Mutating an antibody Fv against a Macrococcus XRE family transcriptional regulator

The starting design is an antibody Fv whose loops sit against a largely helical patch near the N-terminus of its target, an XRE family transcriptional regulator from Macrococcus. All structures here are models, so every effect on binding is a prediction, not a measurement.

Target sequence: MKKERYVKLRVALEERGIKHKEVADLIDVTVGTFSQKINRNKSNFTIDEAAAIAKHLNVTIDELFSD

Starting design: VH: QVQLVQSGAEVKKPGSSVKVSCKASGGSISEGQVSWVRQAPGQGLEWMGWIFLSFGLENYAQKFQGRVIITADESSNTAYMELNSLKSEDTAVYYCAKRWFDDDDDDDDDDSPWYEIWGQGTMVTVSS VL: DIVLTQTPLSLPVSLGDQASISCRSSQSLLLSNGNTLLHWYLQKPGQSPKLLIYKASNRASGVPDRFSGSGSGTDFTLKISRVEAEDLGVYFCSQTYPPDKITFGAGTKLELK

Predicted complex (target, then binder):
Amino acid sequence: MKKERYVKLRVALEERGIKHKEVADLIDVTVGTFSQKINRNKSNFTIDEAAAIAKHLNVTIDELFSD
Amino acid sequence: QVQLVQSGAEVKKPGSSVKVSCKASGGSISEGQVSWVRQAPGQGLEWMGWIFLSFGLENYAQKFQGRVIITADESSNTAYMELNSLKSEDTAVYYCAKRWFDDDDDDDDDDSPWYEIWGQGTMVTVSS
Amino acid sequence: DIVLTQTPLSLPVSLGDQASISCRSSQSLLLSNGNTLLHWYLQKPGQSPKLLIYKASNRASGVPDRFSGSGSGTDFTLKISRVEAEDLGVYFCSQTYPPDKITFGAGTKLELK
Repeated sequence: MKKERYVKLRVALEERGIKHKEVADLIDVTVGTFSQKINRNKSNFTIDEAAAIAKHLNVTIDELFSD
Repeated sequence: QVQLVQSGAEVKKPGSSVKVSCKASGGSISEGQVSWVRQAPGQGLEWMGWIFLSFGLENYAQKFQGRVIITADESSNTAYMELNSLKSEDTAVYYCAKRWFDDDDDDDDDDSPWYEIWGQGTMVTVSS
Repeated sequence: DIVLTQTPLSLPVSLGDQASISCRSSQSLLLSNGNTLLHWYLQKPGQSPKLLIYKASNRASGVPDRFSGSGSGTDFTLKISRVEAEDLGVYFCSQTYPPDKITFGAGTKLELK
């Protein structure tokens, strides 16, 4: 079974008009690596990366990364 | 060009339900966001909720929480808004509005205007 | 809830006039990335709303350049440099500032004197 994408994160970015590159730069990864992580495509965010994203969006980790 | 065509006008009794459809053509209902907005006669616009179908997420205005259900059917390329427990103050024109963007996560360079595409509206009249 | 206050509620004009419509938000609509989530719509009688301006200053596709939007934070202005007959109707500002509630101003009716 394919792991669930981080759809809440994707929606939070779309609601704010935030580009994927802005977040990729924030956590010091390439846009391609960010894409793999947000889709759970054999990659995931570290806890520090998730915390940085949540802080940047002024929301909790649970609001973005929990099912 | 994406277009939205809504179902016809309805007359309902208090306490009943209405389900308004919003069919997309020229694009997929599942790409981007569909929002529902209503306008009572002589009044302003009131947001009811939205759906991101490809992400399986919806959000409702607190006023309508528990009474409104927003769904979509990708096979018929149609979004729906169902409003339950109708009251006379629910008499309004109901609009679907769409914000299109590419749901692929590899590229988000294109600007995505807020609610550029609107259906023609559906008049729902609630009277005893 | 974010309240949007439009002024004036009615704006009588002659064709060819410049028109200016204000929208004030009860809180800032500016995000940390510089996006300002304030939009302008025109609704003509018997029609659905039509997007004119999104994110305070971006003109939607097919909208004439006589329409311009400005402002950030809480104070926003829509300007029409030379009013034409097809510009008559009700103008709404709207905000989509997350997390949730979308709200609209009460509208400004642009009408002939």

Numbering runs sequentially along each chain. Binder residues are marked VH or VL, and unmarked numbered residues belong to the target.

VH Trp50, VH Phe52, VH Phe55 and VH Leu57 gather around target Val11. The aspartate-rich CDR-H3 reaches Arg10, Glu14, Lys19 and Ser35, while VL covers Glu15 through Ile18, along with Glu22.

What does methionine in place of VH Trp50 do? Predicted affinity falls sharply. The tryptophan rests against target Val11, whereas the candidate cannot be placed reliably on the target. A flexible chain is probably a poor substitute for the broad, rigid ring.

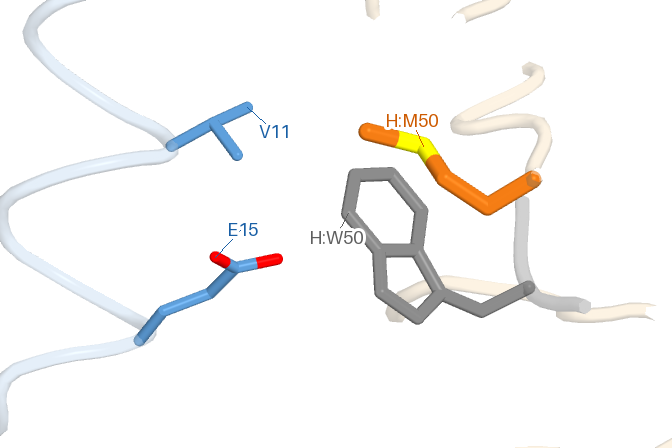
Methionine (orange) in place of VH Trp50 (gray), with target Val11 and Glu15 (blue). In every panel, a dashed line is a polar contact in that particular model; only those that persist from model to model count as bonds in the text.

How does leucine in place of VL Asn35 fare? It underperforms in silico. The asparagine hydrogen-bonds to the backbone of Arg16 and Gly17, which a leucine side chain cannot do. Losing those bonds is a likely cause, though the candidate's pose is uncertain.

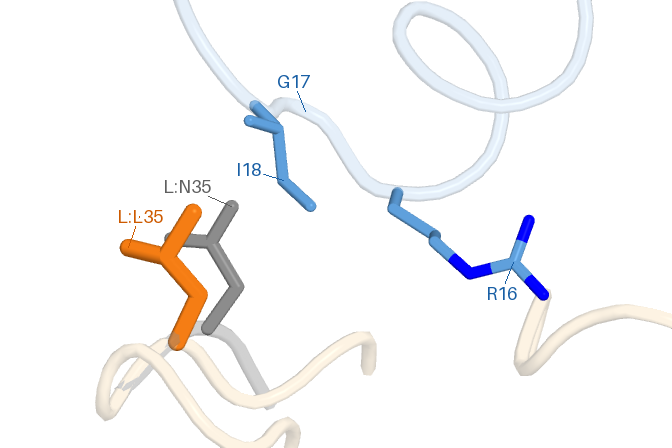
Leucine in place of VL Asn35, beside target Arg16, Gly17 and Ile18.

What follows from glutamate in place of VL Pro98? The candidate is a far poorer predicted binder. Proline lies against Glu15 and Arg16, and no dependable pose emerges with glutamate. It could in principle pair with the arginine, but may instead repel Glu15 or loosen the loop.

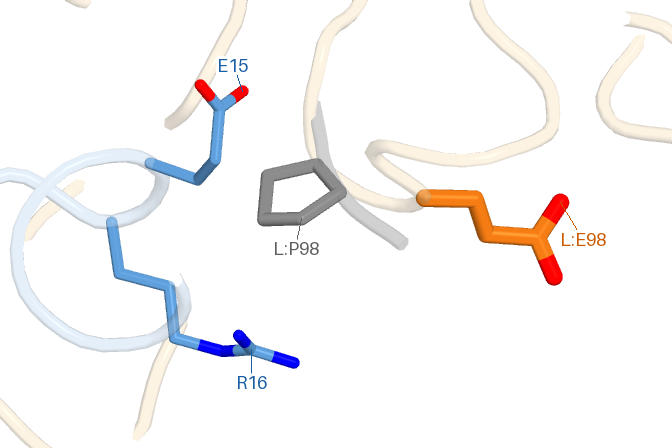
Glutamate in place of VL Pro98, with target Glu15 and Arg16.

What about phenylalanine in place of VL Leu37? It is predicted to weaken binding greatly. Leucine only grazes Glu15 and Arg16, yet the candidate has no clear placement. Light contact need not mean spare room, and the ring may crowd neighboring loops.

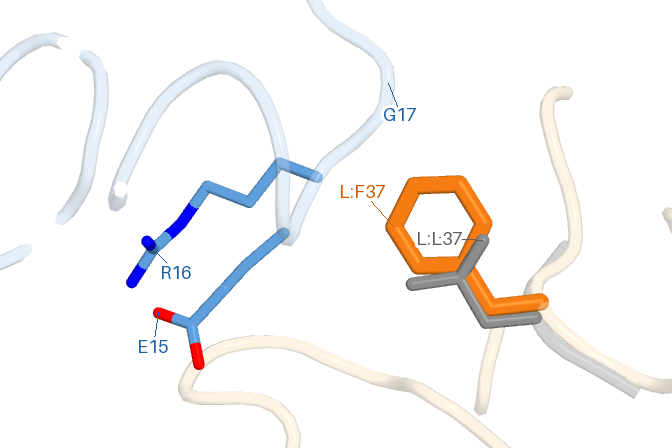
Phenylalanine in place of VL Leu37, overlaid on the earlier pose with target Glu15, Arg16 and Gly17.

How does methionine in place of VH Leu57 compare? It outperforms the starting design in silico and is carried forward. Leucine touches Val7, Lys8 and Val11, while methionine keeps only the two valines. Its flexibility may fit that nonpolar surface better, although the contacts alone do not explain the gain.

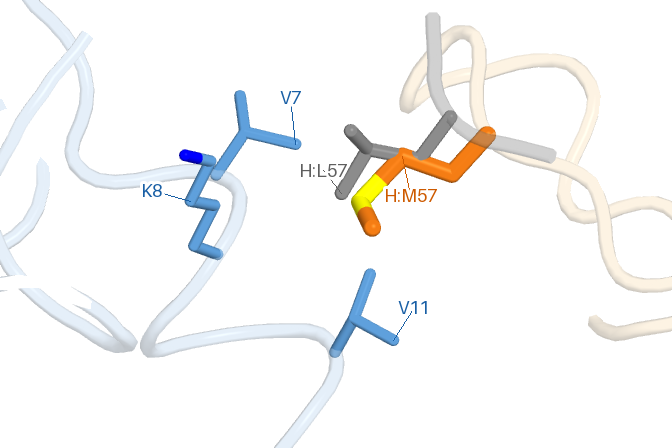
Methionine in place of VH Leu57, near target Val7, Lys8 and Val11.

What happens with aspartate in place of VH Phe55? Predicted affinity drops far below that of the best design so far. The ring covers Val7, Arg10 and Val11, and the candidate has no trustworthy pose. Despite the nearby arginine, this patch seems to need nonpolar bulk more than an opposite charge.

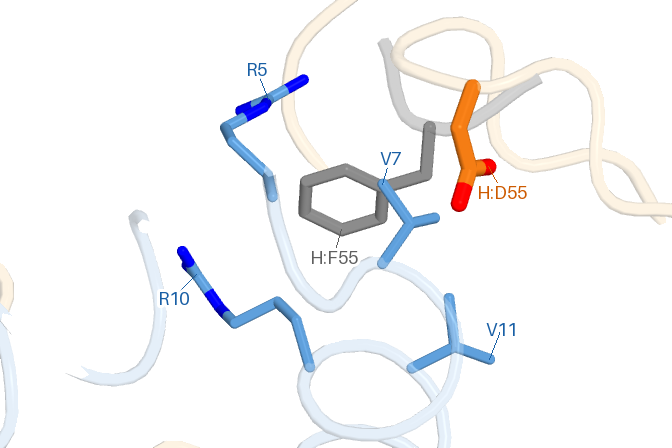
Aspartate in place of VH Phe55, overlaid on the earlier pose with target Arg5, Val7, Arg10 and Val11.

What does arginine in place of VL Pro98 do? It is far inferior by the score. Proline's fit against Glu15 and Arg16 gives way to an unresolved pose. With both charges faring badly, the compact ring and its backbone constraint appear to be what matters.

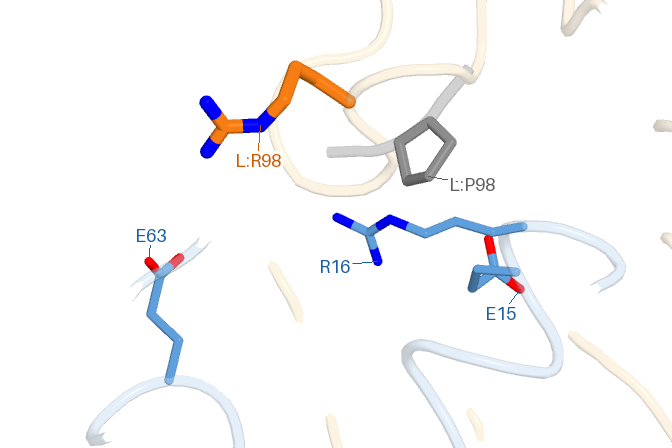
Arginine in place of VL Pro98, with target Glu15, Arg16 and Glu63.

How about glutamate in place of VH Arg99? It underperforms heavily in silico. Arginine donates a hydrogen bond to the backbone of Glu14. Glutamate's side chain cannot, and it may repel Glu14 and Glu15, though there is no reliable pose to inspect.

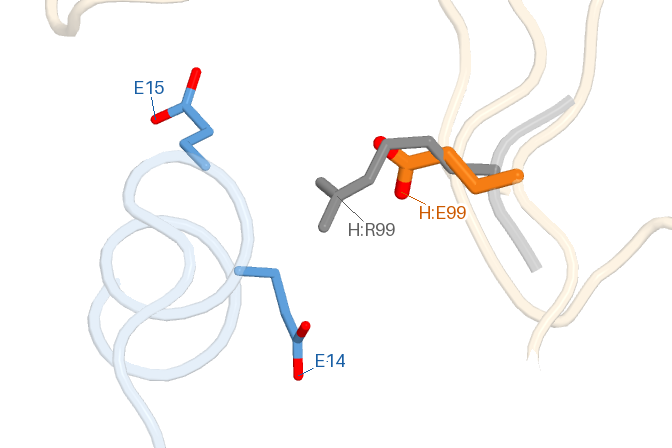
Glutamate in place of VH Arg99, overlaid on the earlier pose with target Glu14 and Glu15.

What comes of leucine in place of VH Asp108? Predicted affinity falls steeply. In the best design so far, this aspartate touches Lys19 and hydrogen-bonds to the backbone of His20 and Lys21. The candidate finds no convincing pose, plausibly because leucine cannot replace those polar bonds.

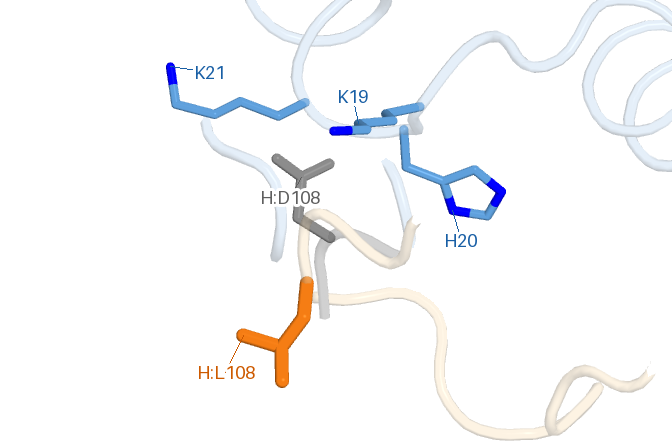
Leucine in place of VH Asp108, beside target Lys19, His20 and Lys21.

How does phenylalanine in place of VL Asn33 fare? It is predicted to strengthen binding and is kept. The ring gives up a hydrogen bond to Glu22, retains packing against Ile18 and Glu22, and reaches Val23, Leu26 and His56. Elsewhere, VH Trp50 now meets Glu15 and VL Leu37 meets Arg16. The wider packing presumably outweighs the lost bond.

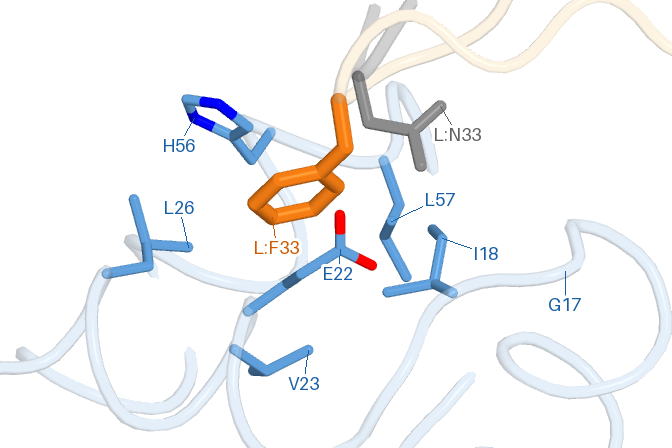
Phenylalanine in place of VL Asn33, with target Ile18, Glu22, Val23, Leu26 and His56.

What happens with leucine in place of VH Asp102? Predicted affinity rises, making this the best design so far. Aspartate merely brushes Arg10, whereas leucine lies against Gly17, Ile18 and Lys19 and hydrogen-bonds through its backbone to Glu14. This seat on the target loop seems worth two losses, the backbone bond from VH Asp103 to Arg10 and the contact of VL Phe33 with Val23.

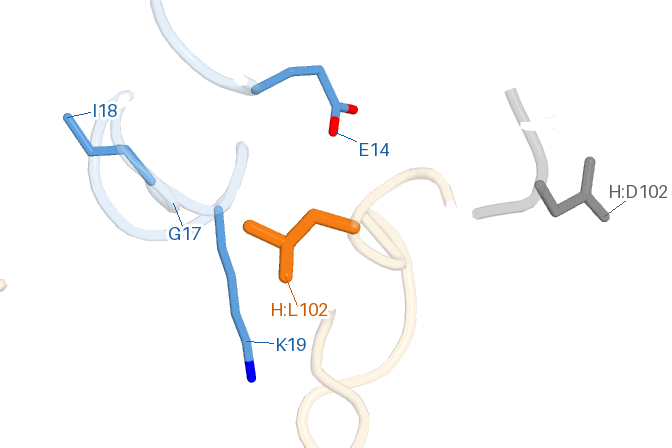
Leucine in place of VH Asp102, with the old binder overlaid on the new pose beside target Glu14, Gly17, Ile18 and Lys19.

What does tyrosine in place of VH Phe55 do? The candidate is a poorer predicted binder. Either ring covers Val7, Arg10 and Val11, but VH Trp50 now loses Val11, and the backbone of VH Ser54 loses a hydrogen bond to Arg5. In this setting, accommodating the hydroxyl may nudge the loop.

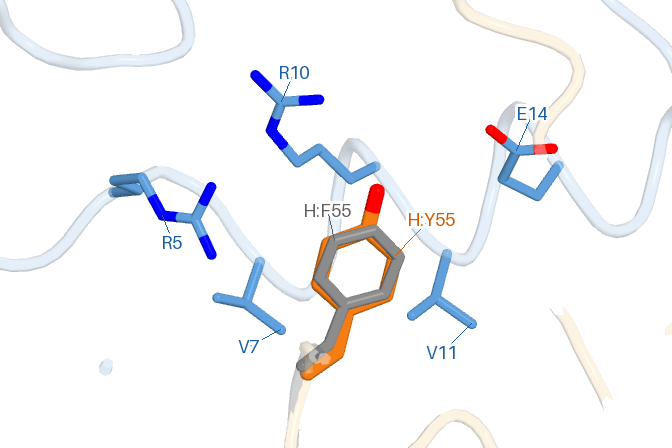
Tyrosine in place of VH Phe55, near target Arg5, Val7, Arg10 and Val11.

How does threonine in place of VH Asp108 compare? Predicted affinity is about level, and the mutation is not kept. By now the aspartate has no persistent target contact, and threonine gains none. A position's importance can apparently change as the rest of the design changes.

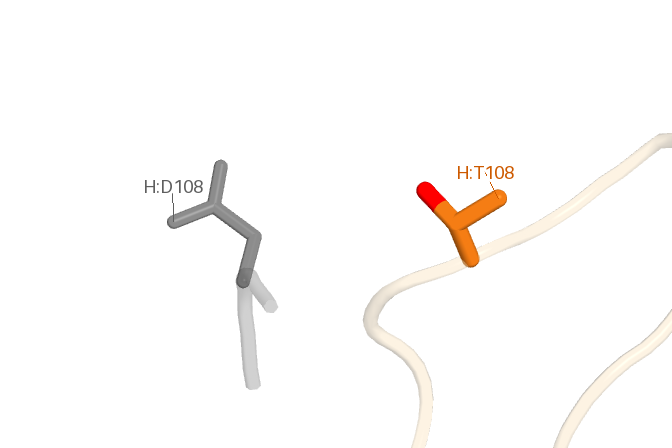
Threonine in place of VH Asp108, with the old binder overlaid on the new pose and no target residue close enough to draw.

What results from combining asparagine in place of VH Ser54, tyrosine in place of VL Phe33, arginine in place of VL Thr96 and asparagine in place of VL Pro98? The candidate is inferior by the score. VH Asn54 loses the bond to Arg5 and only skims Glu4. VL Tyr33 keeps His56 but trades Ile18 and Glu22 for Leu26, and VL Asn98 loses proline's contacts. VL Arg96 forms a salt bridge with Glu15, which threonine hardly reaches.

In the shifted pose, VH Arg99 and VH Gln33 also bond to Glu15, and VL Lys55 to the Gly17 backbone. However, VH Trp50 leaves Glu15, and VH Leu102 leaves Ile18 and Lys19. The new polar bonds seem not to repay the lost packing, though no single mutation can be blamed.

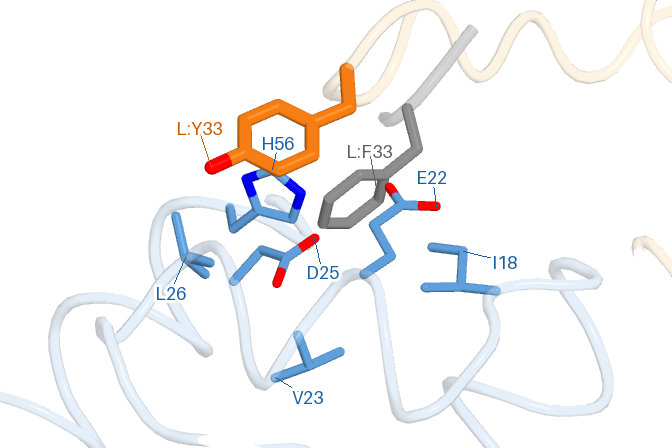
Tyrosine in place of VL Phe33, with target Ile18, Glu22, Leu26 and His56.

What about aspartate in place of both VL Leu31 and VL Phe33, leucine in place of VL Asn35 and isoleucine in place of VL Pro98? Together they are predicted to weaken binding severely. The replaced residues hold Glu15 through Ile18, Glu22 and His56, and no credible pose remains. Lost packing, lost hydrogen bonds and negative charge near Glu22 could all contribute.

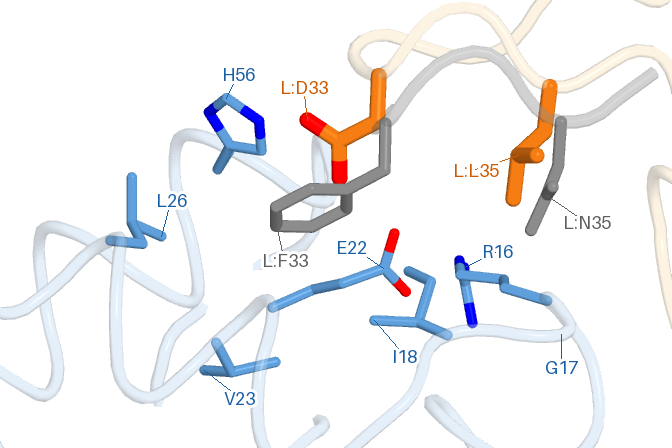
Aspartate in place of VL Phe33 and leucine in place of VL Asn35, overlaid on the earlier pose with target Arg16, Gly17, Ile18, Glu22 and His56.

How does a candidate fare with tyrosine in place of VH Phe55, asparagine in place of VH Asp103, threonine in place of VH Asp108 and asparagine in place of VL Phe33? It outperforms the best design so far in silico, and all four mutations are kept. Where aspartate just grazes Lys19, VH Asn103 hydrogen-bonds to Glu14 through both backbone and side chain, bonds to the backbone of Ile18 and His20, and rests against Lys19 and His20. A neutral amide can donate hydrogen bonds where a carboxylate cannot, which may suit this site.

VH Tyr55 adds contact with Glu4, and the backbone of VH Thr108 bonds to Lys19. The restored VL Asn33 keeps Ile18 and exchanges packing on Glu22 and His56 for a bond to Glu22. Contacts from VH Trp50 to Glu15, VH Ser54 to Arg5 and VL Leu37 to Arg16 disappear. VH Asn103 is a tempting explanation, but it is never tested alone, so the credit stays with the set.

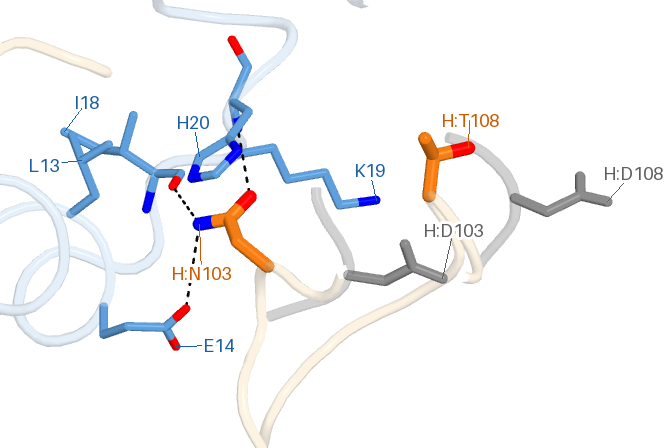
Asparagine in place of VH Asp103 and threonine in place of VH Asp108, with the old binder overlaid on the new pose near target Glu14, Ile18, Lys19 and His20.

What follows from tyrosine in place of VH Phe101? The candidate roughly ties in silico, so phenylalanine stays. Both rings lean on Glu14, and the hydroxyl seems to add little.

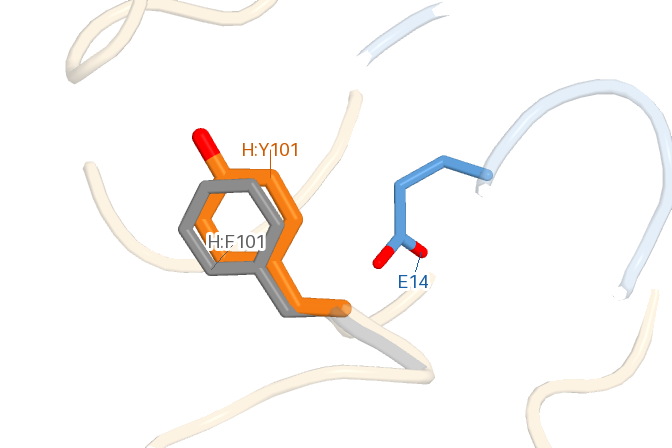
Tyrosine in place of VH Phe101, beside target Glu14.

What does isoleucine in place of VL Pro98 do alone? It makes a much poorer predicted binder. Proline's contacts with Glu15 and Arg16 vanish and the pose moves. VH Trp50 and VH Phe52 gain Glu15, but VH Leu102 loses Ile18 and Lys19, and VL Ser32 loses its bond to the His56 backbone. Nonpolar character apparently cannot replace proline's shape.

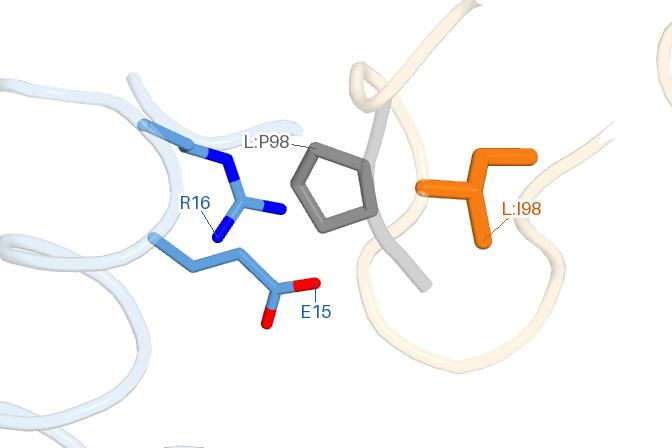
Isoleucine in place of VL Pro98, with target Glu15 and Arg16.

The best design overall carries VH Tyr55, VH Met57, VH Leu102, VH Asn103 and VH Thr108, with VL back at its starting sequence. It is a far better predicted binder than the starting design, and its interface is modeled with confidence.

Final design: VH: QVQLVQSGAEVKKPGSSVKVSCKASGGSISEGQVSWVRQAPGQGLEWMGWIFLSYGMENYAQKFQGRVIITADESSNTAYMELNSLKSEDTAVYYCAKRWFLNDDDDTDDDSPWYEIWGQGTMVTVSS VL: DIVLTQTPLSLPVSLGDQASISCRSSQSLLLSNGNTLLHWYLQKPGQSPKLLIYKASNRASGVPDRFSGSGSGTDFTLKISRVEAEDLGVYFCSQTYPPDKITFGAGTKLELK

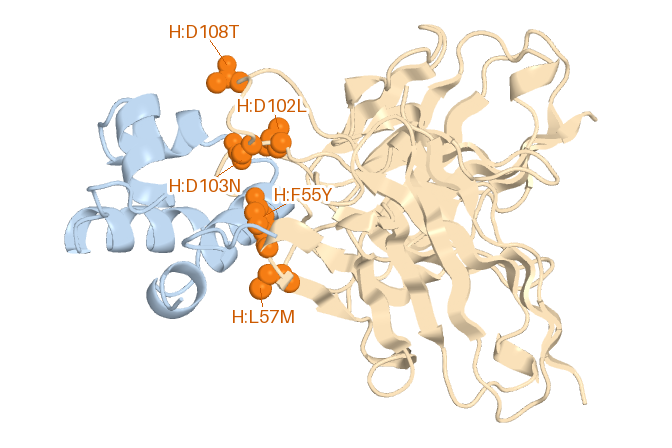
The whole final complex, with the target pale blue, the binder pale orange and side chains that differ from the start as orange spheres.

Against this target, the predictions favor aromatic and nonpolar cover over Val7 and Val11, supplied by VH Trp50, VH Phe52, a ring at VH position 55 and VH Met57. Along Glu14 to His20, they favor packing from an aromatic at VH position 101 and from VH Leu102, with hydrogen bonds to the target backbone from VH Arg99, VL Asn35 and, within its combination, VH Asn103. They consistently prefer VL Pro98 against Glu15 and Arg16. VL position 33 can either pack with phenylalanine, the better choice as a single change, or bond to Glu22 with asparagine.

The predictions disfavor replacing that proline, giving up the ring at VH position 50 or 55, reversing the charge of VH Arg99, enlarging VL Leu37 to phenylalanine, and putting leucine where a side chain hydrogen-bonds to the target backbone.